A binder for this site faces a mixed chemical problem. Within a small area, the TonB C-terminal domain-containing protein of the Klebsiella/Raoultella group presents an acidic loop, a patch of aromatic and aliphatic side chains, and strands with accessible backbone. Burying any polar group there costs it its water, so the binder has to offer something in return.

Target sequence: MKIPIILLAVALAGCSARPVNTIKFPDRAYQYGVYGTVHVQYDVSNDGRIENIVVNDDDEGFFTKQIVNDMKHWRLEKGHPKKAQKLIVAFERDRVRAKGGFLEN

Starting nanobody: QVQLVESGGGLVQAGGSLRLSCTASGYTSNIQRMAWYRQAPGKERELVAAIYRNGFALYADSVKGRFTISRDNTKNTVSLQMDSLKPEDTAVYYCNAKQEDRGEWYIYKFWGQGTQVTVSS

In silico complex, binder last:
């Protein structure tokens, strides 16, 4: 039983090393059945990191901490800084989905 | 496109009660959340209570145990029962509704004109 070194390397490189740019449904909002849509503005640094995150339309404060926390872990292609990027995030019963941005949910 | 009509404000003695009501009319589909805010002279408008379509409600700490928000989804009406009123509750109370248009990724927010609540000592 032999797994070719090339096959093993592709499996490790293709799956485990790729950054995943996700936003989780906040536990408290999920438990209470609180759904909603928020508008996010952010910058992208030259290092491909997310900066200056502003969350709008989170009137009762259920989503902002989760969004900020998760987007701090996003990794984008280096060398393409951007300002005032827009992301709309919808927290729905069965999913978190988005328009714009780099969300991979 | 949505109109909010408030009622129930007035003058009341400390320790008394009032019930505010607000009805949404027009295109009222997908009103996900209704709320009451208040603004006292010299202060910023603040959330008093909010209620979601599923009945989940939350309150400002200053009104917990004294105020009760309720919602009738078939009539698109939100009410605020205000008991044990204090002079500090004196403010203009505003009805607010948040409607989502999921096909267009847009959030509409609507405000009533406000109703005065005055609590005398």
């Amino acid at each position: 039983m032999k797994i070719p070194i090339i096959l093993l390397a592709v499996a490790l490189a293709g799956c485990s090393a790729r950054p995943v740019n996700t936003i989780k449904f906040p536990d408290r909002a999920y438990q209470y059945g609180v759904y909603g849509t928020v508008h996010v503005q952010y910058d992208v640094s030259n290092d491909g990191r997310i900066e200056n995150i502003v969350v709008n339309d989170d009137d009762e404060g259920f989503f902002t901490k989760q969004i900020v926390n998760d987007m701090k872990h996003w990794r984008l292609e280096k060398g393409h800084p951007k300002k005032a990027q827009k992301l709309i995030v919808a927290f729905e019963r069965d999913r978190v989905r988005a328009k714009g941005g780099f969300l991979e949910n | 496109q949505v109109q909010l009509v408030e009622s129930g404000g007035g003058l009341v003695q400390a320790g008394g009660s009032l019930r505010l009501s607000c009805t949404a009319s027009g295109y009222t589909s997908n009103i996900q959340r209704m709320a009451w805010y208040r603004q006292a002279p010299g202060k910023e408008r603040e959330l008093v209570a909010a209620i979601y379509r599923n009945g989940f409600a939350l309150y400002a700490d200053s009104v917990k145990g004294r105020f009760t928000i309720s919602r009738d989804n078939t009539k698109n009406t939100v009410s605020l029962q205000m008991d044990s009123l204090k002079p500090e509750d004196t403010a203009v109370y505003y009805c607010n509704a948040k409607q989502e248009d999921r096909g267009e990724w847009y959030i509409y927010k609507f405000w009533g004109q406000g109703t005065q609540v005055t609590v005398s000592s």

Both chains are numbered sequentially, with no antibody numbering scheme. Every structure and binding outcome here comes from computational prediction, not from experiment. Each variant is built on and compared with the parent, the best design so far, and all substitutions are in the nanobody.

K109, in CDR3, forms salt bridges with target D57 and D59. What does K109E do?

Result: Predicted binding is much weaker, and the parent stays. E109 finds no stable partner. The substitution replaces attraction with likely repulsion from the acidic loop, which probably accounts for the loss.

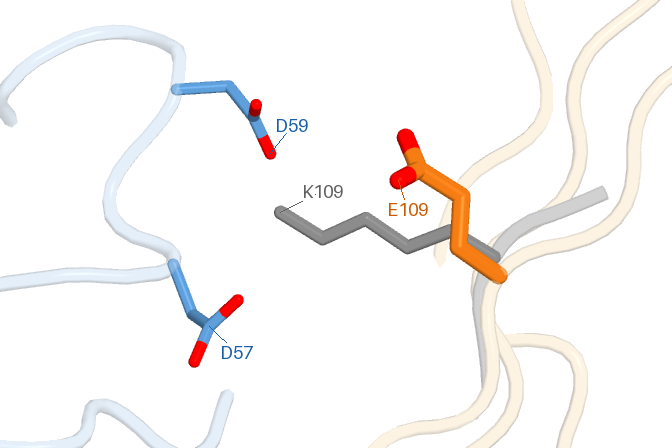
K109E beside target D57 and D59, with the old side chain gray, the new one orange and target residues blue. Here and below, any dashes link polar atoms that lie close in one sampled model; the discussion ignores those that don't recur across predictions.

L58, in CDR2, rests against target E60 and F62. How does L58I compare?

Result: Predicted binding is essentially unchanged, so leucine remains. I58 touches the same residues, suggesting that this spot accepts either branching pattern.

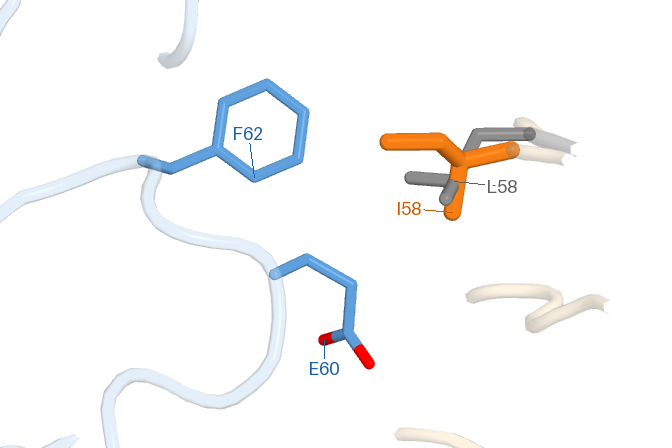
L58I with target E60 and F62.

The methyl group of A50, in CDR2, touches target E60. What follows from A50G?

Result: The model predicts weaker binding, and alanine is kept. G50 has no lasting target contact, and the nanobody's K98 trades its salt bridge with target D59 for one with E60. Glycine may leave a gap or loosen the strand leading into CDR2.

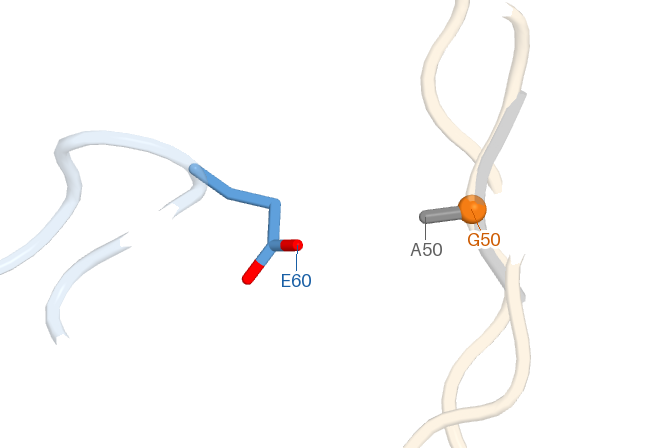
A50G next to target E60.

R102, in CDR3, only grazes target R97. What is the effect of R102T?

Result: Predicted binding holds level, and the parent stands. T102 merely brushes target E92 and R97. Neither side chain engages closely, so the arginine seems to contribute little.

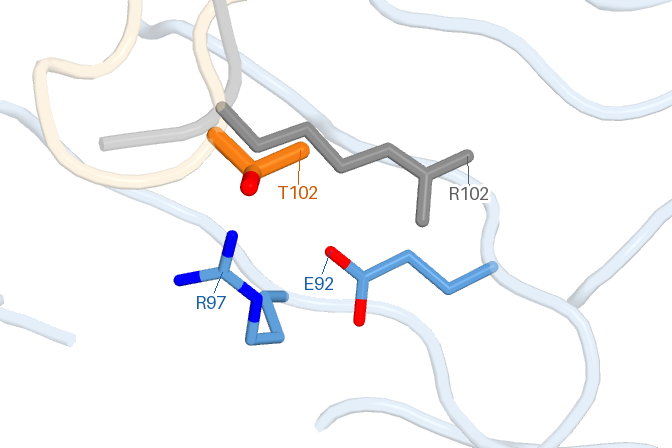
R102T near target E92 and R97.

Back at K109, with its salt bridges to target D57 and D59, what does K109R do?

Result: Predicted binding is stronger, and this variant becomes the parent. R109 keeps both salt bridges. Its broad guanidinium group may engage neighboring carboxylates better than lysine's amine. A50 loses touch with target E60 here, so that contact alone is unlikely to explain the A50G outcome.

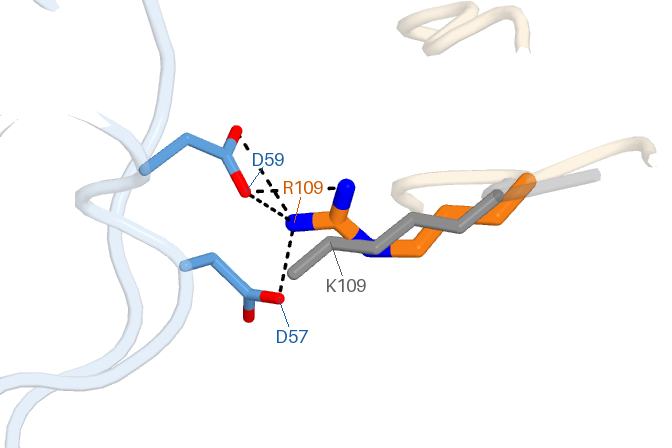
K109R with target D57 and D59.

In CDR2, N54 hydrogen-bonds to the backbone of target Y32 and touches G33, while L58 lies against target E60 and F62. How does N54D/L58W fare?

Result: Binding is predicted to be far weaker, and neither substitution is kept. D54 gives up the backbone bond for a salt bridge with target R93. W58 retains leucine's partners, but the nanobody's R33 loses its salt bridge with target D59. Aspartate's side chain cannot donate a hydrogen bond and tryptophan may crowd the acidic loop, so either could be responsible.

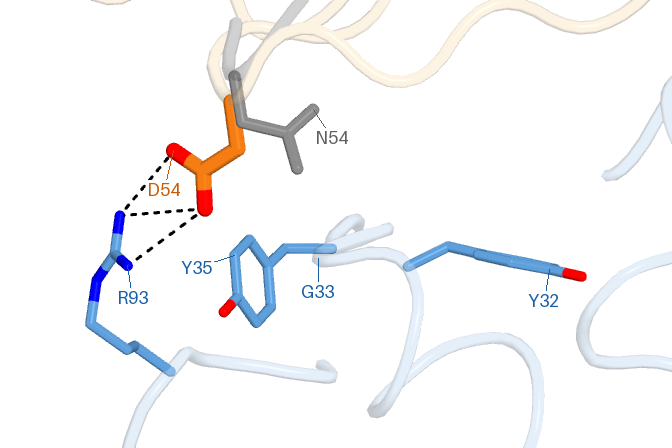
N54D among target Y32, G33, Y35 and R93.

Q32, in CDR1, scarcely reaches target Y35, and R102 only skims target E92 and R97. What happens with Q32E/R102F?

Result: The pair gives stronger predicted binding and forms the new parent. E32 settles against target Y35. F102 lies on target G36, A90 and E92, and its backbone hydrogen-bonds to R97. An aromatic ring plausibly covers surface that arginine and threonine left unused, though the gain cannot be divided between the substitutions.

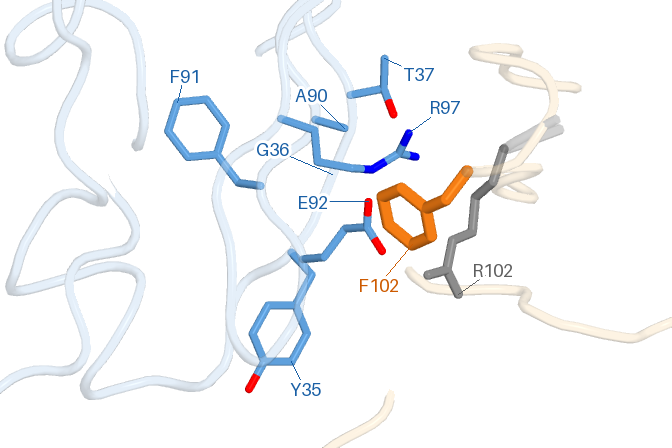
R102F with target Y35, G36, T37, A90, F91, E92 and R97.

E32 now contacts target Y35, and W105 in CDR3 spreads across target I88, A90, R97, A98 and K99. What comes of E32V/W105Y?

Result: Predicted binding weakens, so the parent is retained. V32 loses the target. Y105 still touches target I88 and A90 and adds hydrogen bonds to H39, E92 and R97, but the nanobody's F102 loses its packing. The new bonds apparently fail to make up for the packing lost around both loops.

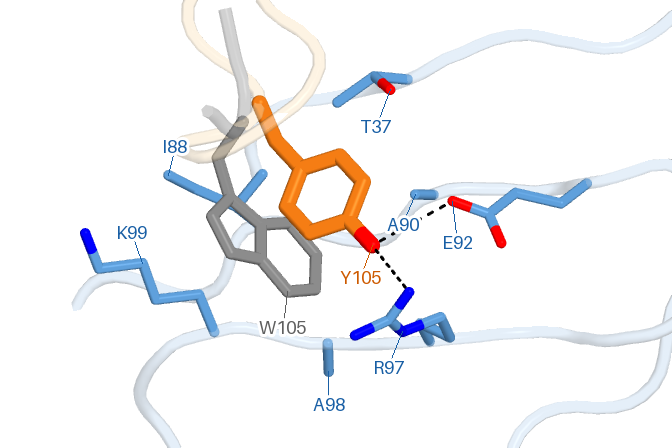
W105Y with target T37, I88, A90, E92, R97, A98 and K99.

In CDR3, E100 touches target G36 and hydrogen-bonds to T37, including its backbone, while I107 leans on target T37 and D57. What does E100L/I107V do?

Result: This variant is predicted to bind more weakly and is dropped. L100 keeps only target G36, and V107 only T37. Leucine's side chain cannot hydrogen-bond and valine has less reach, and either shortfall may matter.

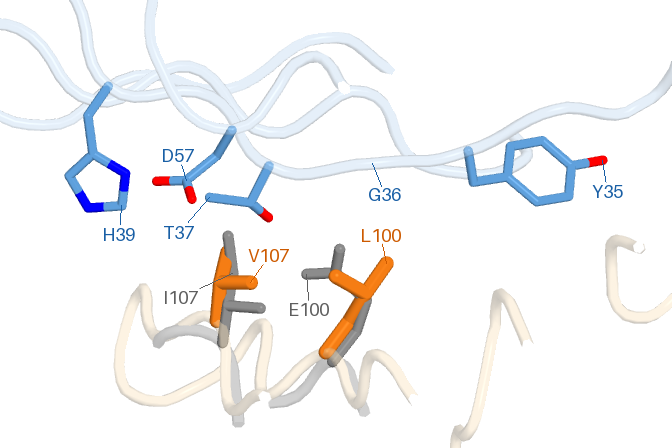
E100L/I107V with target Y35, G36, T37, H39 and D57.

N54 bonds to the backbone of target Y32, and E100 bonds to target T37. How does N54S/E100D compare?

Result: Stronger binding is predicted, and both substitutions pass into the parent. S54 hydrogen-bonds to the backbone of both target Y32 and G33. D100 sits against target G36 and T37 and remains hydrogen-bonded to T37. The nanobody's K98 also gains a bond to that residue's backbone and shifts its salt bridge from target D59 to D57. Shorter polar side chains may fit more closely against the target's main chain, although neither is tested alone.

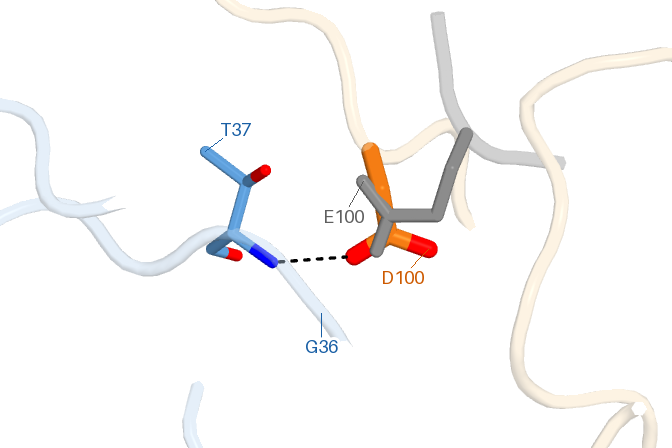
E100D beside target G36 and T37.

In CDR2, Y52 contacts target V34, E60 and F62 and hydrogen-bonds to E60, while F56 covers target Y32, V34 and F62. What is the outcome of Y52I/F56I?

Result: Predicted binding is much weaker, and the parent stays. The model cannot place this variant reliably, so its contacts are unknown. Removing both rings and the tyrosine hydroxyl probably takes too much from the cover over the hydrophobic patch.

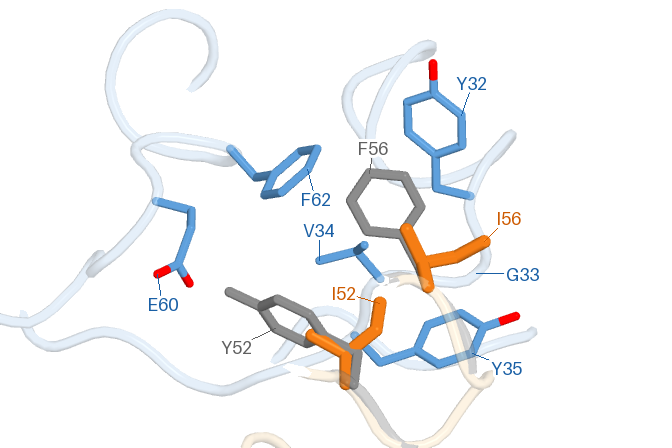
Y52I/F56I laid onto the parent's pose, with target Y32, G33, V34, Y35, E60 and F62.

R33, in CDR1, forms salt bridges with target D59 and E60, and the backbone of G103, in CDR3, hydrogen-bonds to target K99. What does R33D/G103D do?

Result: The prediction is for far weaker binding, and the variant is set aside. D33 puts a negative charge near target E60. D103 keeps the backbone bond and adds a salt bridge with target R97. The charge reversal is the likelier cause, but replacing glycine may also strain CDR3.

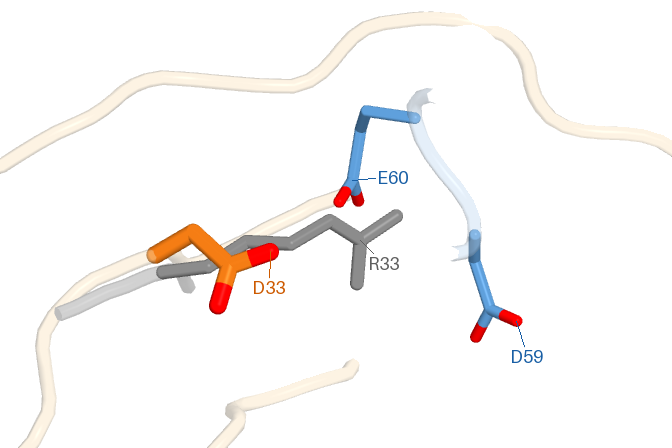
R33D near target D59 and E60.

With R33 again paired to target D59 and E60, and G103 bonded to target K99, how does R33Q/G103S fare?

Result: Predicted binding is again much weaker, leaving the parent in place. Q33 hydrogen-bonds to target E60, S103 hardly reaches target R97, and the nanobody shifts on the target. A neutral hydrogen bond seems a poor replacement for the salt bridges, though both variants at position 33 also remove G103.

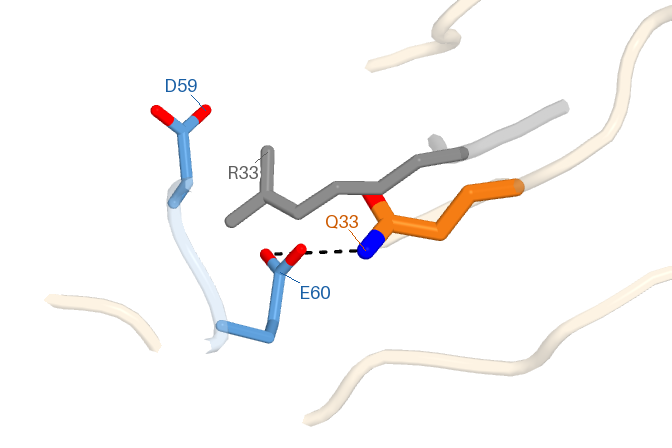
R33Q near target D59 and E60.

E104, in CDR3, has only fleeting contact with target H39 and I88. What about E104D?

Result: No real change in binding is predicted, and glutamate remains. D104 brushes the same residues and the target's own F102. Shortening such a peripheral side chain probably alters little.

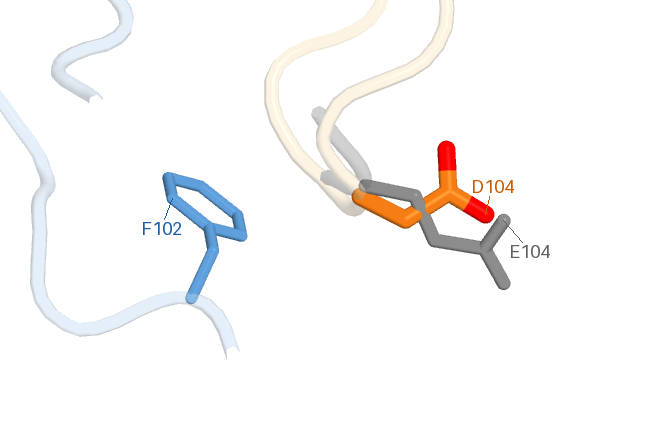
E104D near the target's F102.

S54 bonds to the backbone of target Y32 and G33, and R109 pairs with target D59 in this parent. What follows from S54K/R109M?

Result: Predicted binding becomes far weaker, and the parent is kept. K54 touches target G33 and Y35 without the backbone bonds, M109 has no settled contact, and the binding pose moves. The loss fits the earlier sign that position 109 favors a positive charge, but the long lysine could contribute too.

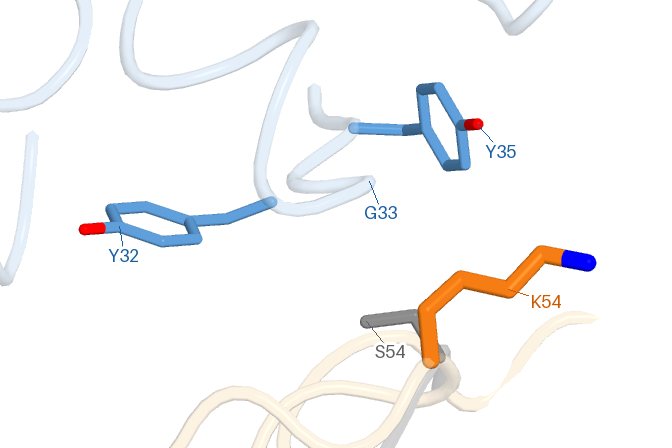
S54K with target Y32, G33 and Y35.

F56 covers target Y32, V34 and F62, whereas D101 in CDR3 lightly skims target T37 and I88. What is the effect of F56I/D101E?

Result: Binding is predicted to stay about the same, and neither substitution is adopted. I56 retains only target Y32, the nanobody's L58 picks up target F62, and E101 stays marginal. Since F56I is tolerated here, the large loss with Y52I/F56I probably reflects Y52, or the removal of both rings together.

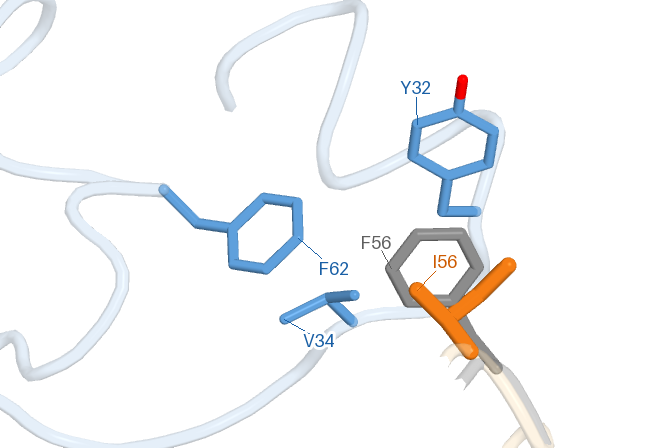
F56I with target Y32, V34 and F62.

I107 now rests on target H39 and D57. How does I107L compare?

Result: Predicted binding is comparable, so isoleucine stays. L107 keeps target D57 and loses H39, suggesting that an aliphatic side chain of this size serves in either shape.

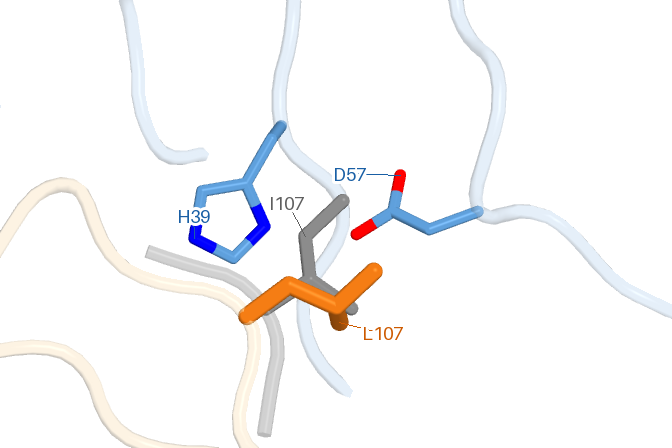
I107L beside target H39 and D57.

The nanobody's F102 now lies across target I88, A90, R97, A98 and K99, and E104 remains at the fringe of target H39 and I88. What does F102Y/E104M do?

Result: Predicted binding neither strengthens nor weakens appreciably, and the parent stands. Y102 lies on target G36, A90 and E92 and hydrogen-bonds to the backbone of G36, while M104 makes no persistent contact. Either ring appears able to occupy this surface, with no evident benefit from the hydroxyl.

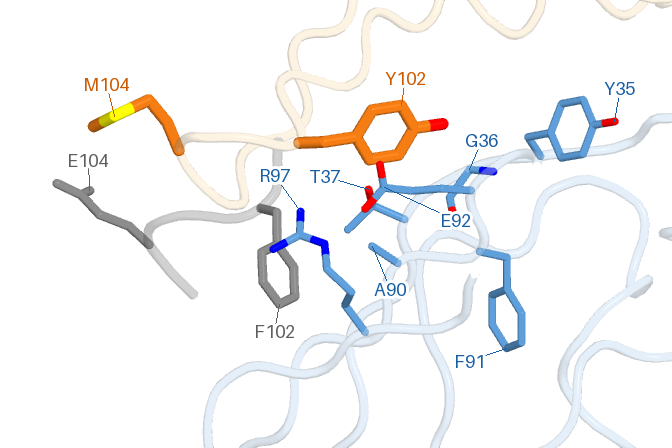
F102Y/E104M with target Y35, G36, T37, A90, F91, E92 and R97.

The best design is therefore the N54S/E100D variant, which carries Q32E/N54S/E100D/R102F/K109R relative to the start. Its predicted binding is much stronger than that of the starting nanobody, and its interface is modelled with confidence.

Final nanobody: QVQLVESGGGLVQAGGSLRLSCTASGYTSNIERMAWYRQAPGKERELVAAIYRSGFALYADSVKGRFTISRDNTKNTVSLQMDSLKPEDTAVYYCNAKQDDFGEWYIYRFWGQGTQVTVSS

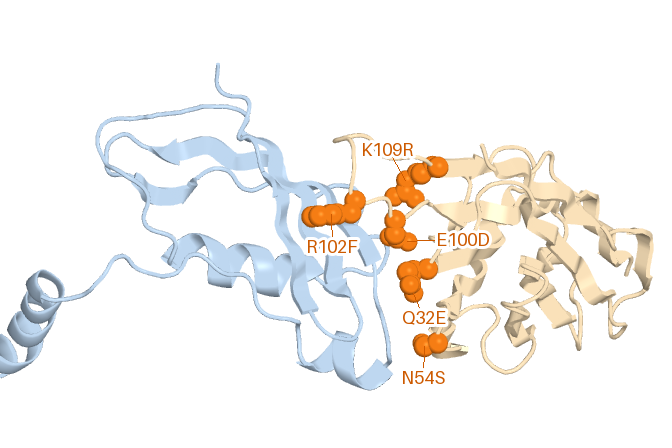
The whole final complex, with the target pale blue, the nanobody pale orange and the side chains that differ from the start as orange spheres.

For this target, the predictions favor positive charge facing the acidic loop of D57, D59 and E60. The nanobody supplies it through R33, K98 and R109, and the clearest single-substitution evidence is at 109, where arginine is preferred to lysine. Over target V34 and F62, they favor keeping the nanobody's Y52, whose ring covers the patch while its hydroxyl can bond to target E60. Nonpolar side chains at 56 and 58 support it, and isoleucine is tolerated at either.

Against the target's backbone, the favored design places short polar residues: S54 at target Y32 and G33, and D100 at target T37. Its E32 meets target Y35. Across the strands bearing target I88 and A90, it uses a phenyl ring at 102, where tyrosine also serves, alongside W105 and an isoleucine or leucine at 107. Several of these preferences rest on paired substitutions and are correspondingly less certain. Positions 101 and 104 appear permissive.

The predictions argue against acidic or neutral replacements at 33 and 109, and against glycine at 50. More tentatively, they disfavor charge at 54, tryptophan at 58, a nonpolar residue at 100, and the replacement of Y52, G103 or W105. A new salt bridge or hydrogen bond at the edge of the site is not expected to compensate for disturbing the contacts at its center.